User: The target is a CdiI immunity protein domain-containing protein from Pseudomonas.

Target sequence: MKLTPELSILRSLLFTYSIENYDDPERERFIASKNINNETELADLFEKLTKPEFLSYKLEIQQWHIETLQHYLNTDENFNSVFYLLDTYFDDEITDHRQFMSVLLRCLQNYTTEATTSK

Starting binder: PDDDDEELERLKIERRRLERAIEDLKMLIMLSKDGEDADRYLPKLNKVEAKYFAVEAKIEEAERRAGAQ

Backbone model:
């Protein structure tokens, strides 16, 4: 598979928050409890629910996500296509898609740094 | 009649939403090369696909009724 920047993988990564991703009511309540427009609360949410999924991917795929985010954040991309018809358990509307994705990028980069500390 | 038009439009939006969810789940299964992750997402994909086909059937019936008018 050719790994060029691709917005659709970001939507797939965020599927963990989708109403179609049923696990249990406690997980749903946890997602709804976070103010996703607050950077600290969003980062806490990512650490609990996105980090395990992301780190389960091969390193090449992890890097693909990071490179996709870096690429599009260096353009005027507003990420509307990522969120369009993605119904989530978030209790708030995302007020700034680019800020949301900037927090995600920072988190994913931190997770990969942590994972590579033991060579 | 007005209720039928609103319901048809609602169904078409739901169909598109489910199509995108199906695409997401297929991507997740593809990225998770190991069987354990596929086992996690495959039942969810099957459920969403069942919802999709139920909605598609309702749309086909509604369009058939409209075509008979």
């Amino acid at each position: 598979m050719k790994l060029t920047p691709e917005l659709s993988i970001l939507r797939s990564l965020l599927f963990t928050y989708s109403i179609e991703n049923y696990d249990d009511p406690e997980r749903e309540r946890f997602i709804a409890s976070k103010n996703i427009n607050n950077e600290t609360e969003l980062a806490d949410l990512f650490e609990k629910l996105t980090k395990p999924e992301f780190l389960s991917y091969k390193l090449e795929i992890q890097q693909w996500h990071i490179e996709t985010l870096q690429h599009y954040l260096n353009t005027d991309e507003n990420f509307n296509s990522v969120f369009y018809l993605l119904d989530t358990y978030f209790d708030d509307e995302i007020t700034d898609h680019r800020q949301f994705m900037s927090v995600l990028l920072r988190c994913l980069q931190n997770y990969t740094t942590e994972a590579t500390t033991s060579k | 009649p007005d209720d039928d038009d609103e319901e048809l439009e609602r169904l078409k939006i739901e169909r598109r939403r489910l199509e995108r969810a199906i695409e997401d789940l297929k991507m997740l299964i593809m990225l998770s090369k190991d069987g354990e992750d596929a086992d996690r997402y495959l039942p969810k994909l099957n459920k969403v696909e069942a919802k999709y086909f139920a909605v598609e059937a309702k749309i086909e019936e509604a369009e058939r009724r409209a075509g008979a008018q």

Reply: All structures and binding outcomes here are predictions, with no measurements behind them.

User: With the starting binder as the template, what do D24T and K44R do?

Reply: Predicted affinity is much lower. In helix 1, T24 trades a salt bridge to target R11 for a hydrogen bond, while R44 in helix 2 adds contact with target Y22. Either change could be responsible.

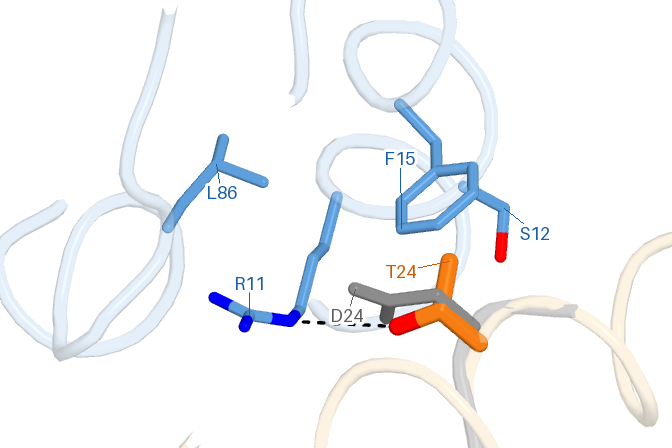
D24T beside target R11, S12 and F15, with the old side chain gray, the new orange and target residues blue. Dashes in these pictures mark polar contacts in a single prediction; some don't hold up in repeat predictions, and the text doesn't count them.

User: What about R16E, R20L, D24S and S32T?

Reply: Predicted binding is improved, making this the template. L20 still lies against target R11, Y84 and L85, plausibly relieving repulsion between the two arginines. E16 hydrogen-bonds to target Y84 and loop residue T32 meets target Y57, although S24 gives up the salt bridge. No change earns sole credit.

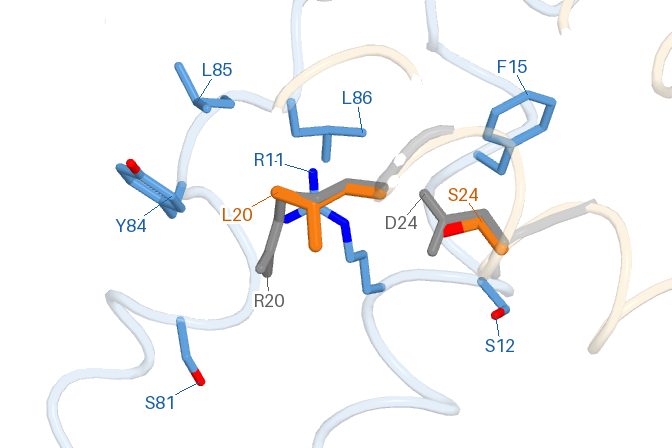
R20L and D24S near target R11, F15, Y84 and L85.

User: And E16Y, R17Y, L18Y and K51I?

Reply: This variant is far less likely to bind, by the model, and has no reliable placement. Removing the salt bridges from R17 and K51 to target E20 may contribute.

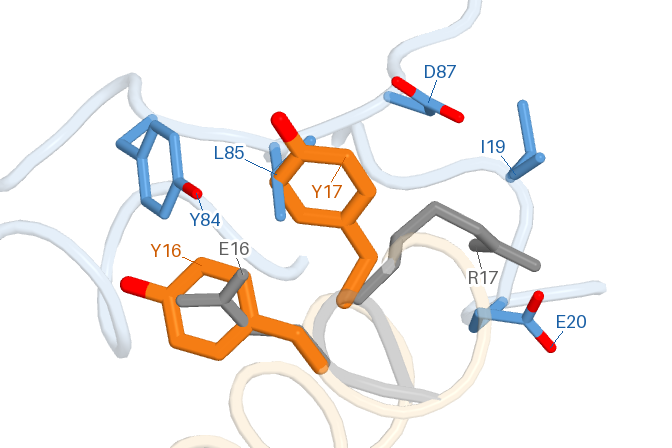
R17Y and E16Y overlaid on the template's pose, near target E20, Y84 and D87.

User: How do R17Y, S24H, L31N and D34Y fare?

Reply: Predicted binding is sharply reduced, and the new contacts are uncertain. Again the binder loses R17, which pairs with target E20 and D87, but other changes may matter too.

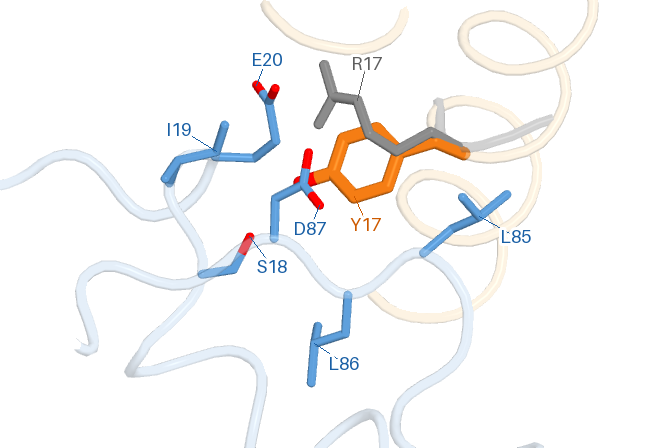
R17Y overlaid on the template's pose, near target E20, L85 and D87.

User: What happens with L20I and T32V?

Reply: They are predicted to destabilize the complex. Both positions keep their partners, so their contacts offer little explanation, though binder D34 loses a salt bridge to target K58.

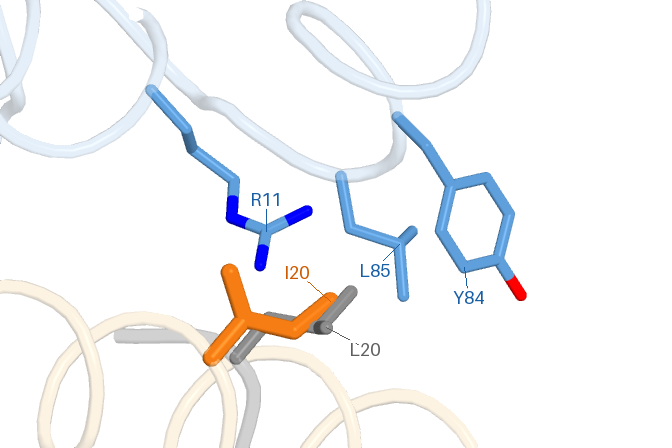
L20I beside target R11, Y84 and L85.

User: And L25M, K44Q, K47F and V48K?

Reply: Predicted affinity is far lower. K48 gains a salt bridge to target E20, but Q44 loses the lysine's bonds to target N21 and D23, and binder R17 separates from target E20. Those losses may outweigh the gain.

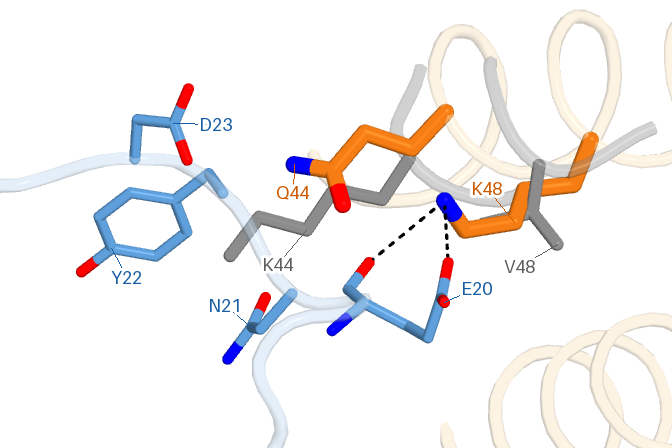
K44Q and V48K near target E20, N21, Y22 and D23.

User: What do A21D and M27Y do?

Reply: Predicted binding is reduced. D21 puts a negative charge near target E20, probably causing repulsion, while Y27 exchanges contact with target S12 for S8.

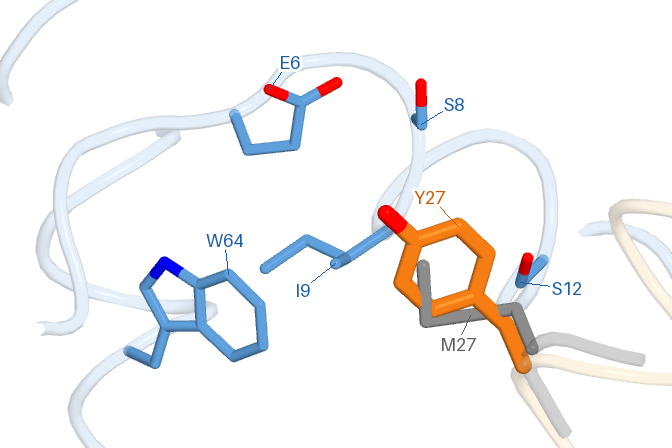
M27Y beside target S8, I9 and S12.

User: What about L31F and D37K?

Reply: The pair is predicted to stabilize the complex, and this variant becomes the template. At the end of helix 1, L31 touches only target I61, whereas F31 also reaches I9, Y57, W64 and H65, apparently filling a largely hydrophobic pocket. In helix 2, K37 adds a salt bridge to target E53 where aspartate has no lasting contact. Both may help.

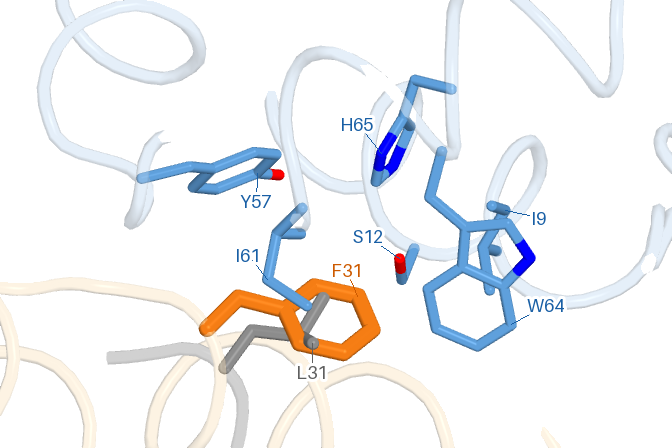
L31F among target I9, Y57, I61, W64 and H65.

User: And A21Y, M27I, T32S and D34R?

Reply: Predicted affinity is lower. Y21 reaches much more of the target than alanine, but I27 loses target I9 and S32 loses hydrogen bonds to target S56. Added contact alone seems insufficient.

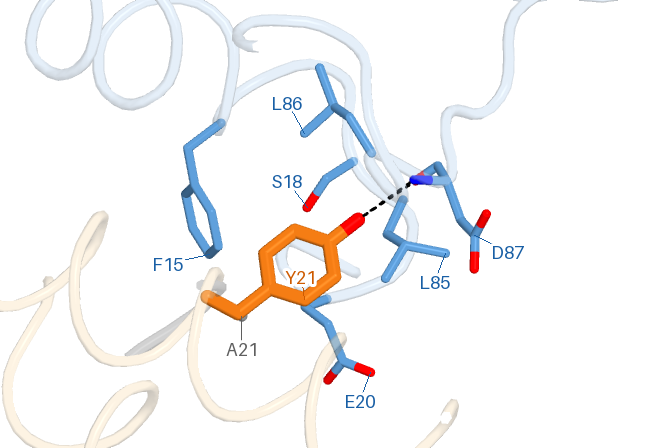
A21Y near target F15, S18, E20 and D87.

User: How do I13M, A21M, F31Y and Y41R fare?

Reply: By the model, this variant is less likely to bind. R41 forms a salt bridge to target E53, but Y31 loses target I9 and H65. The pocket may accommodate the hydroxyl poorly, though that change is not isolated.

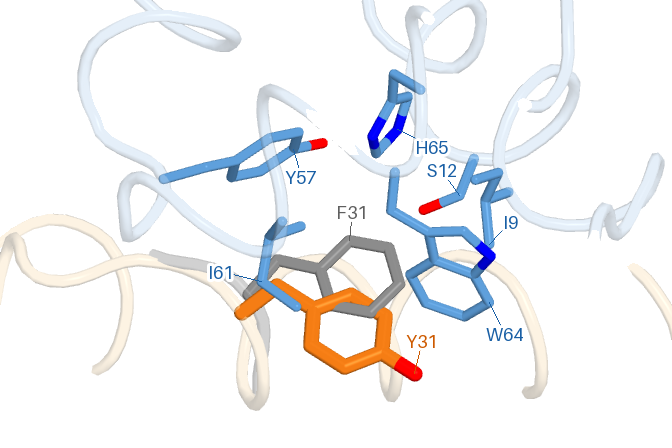
F31Y among target I9, Y57, W64 and H65.

User: What happens with L28N and K33R?

Reply: Predicted binding is essentially unchanged, so the template stays. N28 replaces packing against target S12, F15 and Y57 with hydrogen bonds to S12 and Y57, which may compensate. R33 preserves the loop's bonds to the target backbone at L55 and S56.

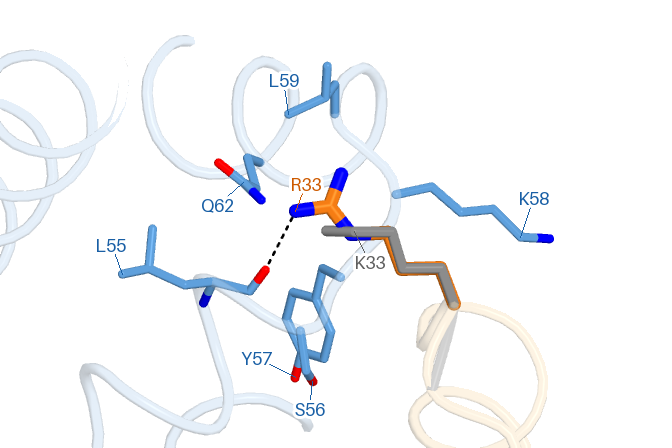
K33R beside target L55, S56, Y57 and K58.

User: And L20V with K33E?

Reply: These changes are predicted to destabilize the complex. The shorter V20 no longer reaches target Y84 and L85, and E33 cannot donate lysine's hydrogen bonds to the target backbone at L55 and Y57. Either loss could matter.

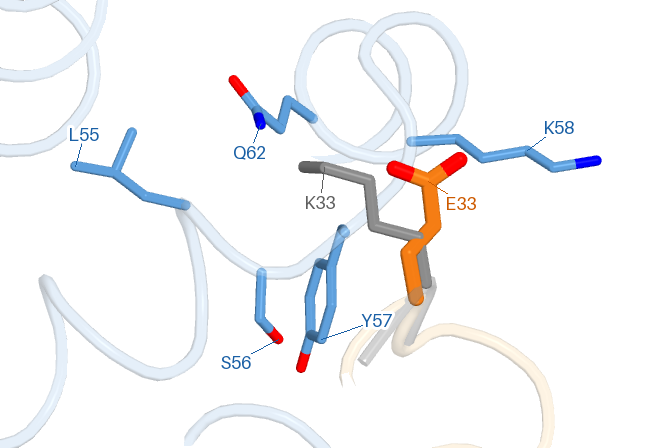
K33E near target L55, Y57 and K58.

User: What about F31W and K33T?

Reply: Predicted affinity is about the same, and neither change is kept. W31 occupies much the same pocket, exchanging target W64 for S12, while T33 hydrogen-bonds to the backbone of target S56. Both appear to be workable substitutes.

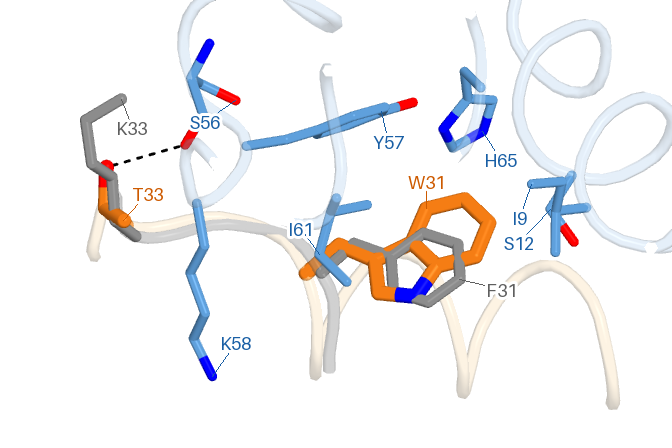
F31W and K33T near target I9, S56, Y57 and I61.

User: What do F31R, D34N, K37L and K51R do?

Reply: Predicted binding is greatly reduced. R31 brings a charge among target I9, Y57, I61 and W64, where shedding water is probably costly. L37 also forfeits the salt bridge to target E53.

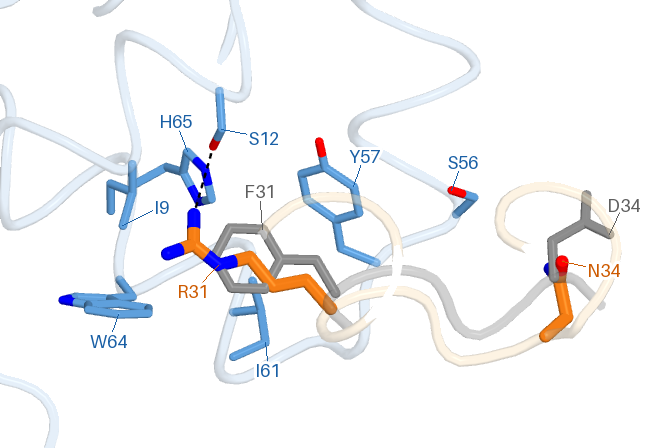
F31R and D34N near target I9, S56, I61 and W64.

User: And L18E with S24Q?

Reply: Predicted affinity is lower. Q24 adds hydrogen bonds to target R11 and S12, but E18 sits near target E20, which loses its salt bridge with binder R17. Charge repulsion is a plausible cause.

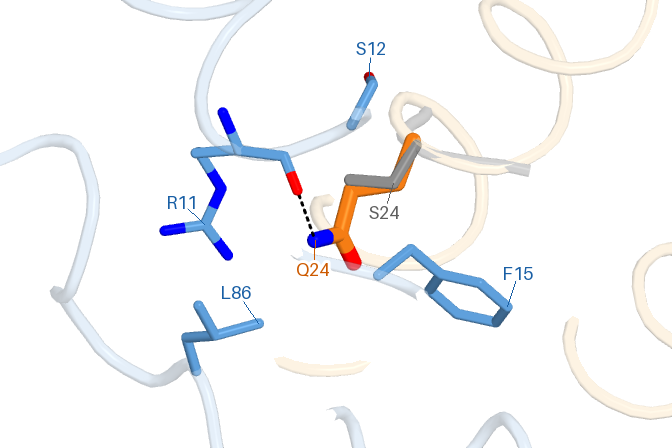
S24Q beside target R11, S12 and F15.

User: How do S24Y, L25F, M27I and K51R fare?

Reply: The model rates this variant less likely to bind. Y24 extends to target S8 and R11, and F25 to target E20 and N21. However, I27 loses nearly all of methionine's contact with target S8, I9 and S12, which may offset those gains.

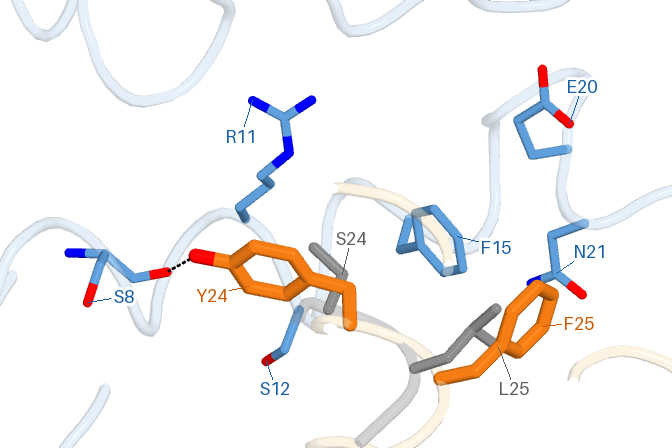
S24Y and L25F near target S8, R11, F15 and E20.

User: Which design is best overall, and what does this target want?

Reply: The best predicted binder is the template carrying R16E, R20L, D24S, L31F, S32T and D37K.

Final sequence: PDDDDEELERLKIERERLELAIESLKMLIMFTKDGEKADRYLPKLNKVEAKYFAVEAKIEEAERRAGAQ

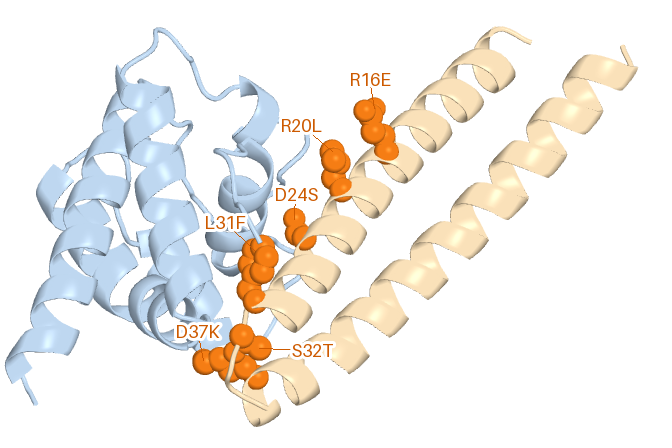
The final complex, with the target pale blue, the binder pale orange and side chains that differ from the start as orange spheres.

Because every variant combines changes, individual preferences are inferences. The predictions favor a hydrophobic face on helix 1: leucine at 20 against target Y84 and L85, leucine at 25 on target F15, methionine at 27 beside target I9, and phenylalanine or tryptophan at 31 in the pocket around target Y57 and I61. A small serine suffices at 24, and position 28 appears to accept leucine or asparagine.

Around that face, they favor complementary polar groups: binder E16 bonding to target Y84, binder R17 and K51 pairing with target E20, binder K37 with target E53, and binder K44 with target N21. Loop positions 32 and 33 suit hydrogen-bond donors facing the target backbone around S56.

They disfavor acidic residues at binder positions 18, 21 and 33, beta-branched side chains at 20 and 27, tyrosine or arginine at 31, and removal of the positive charges facing target E20.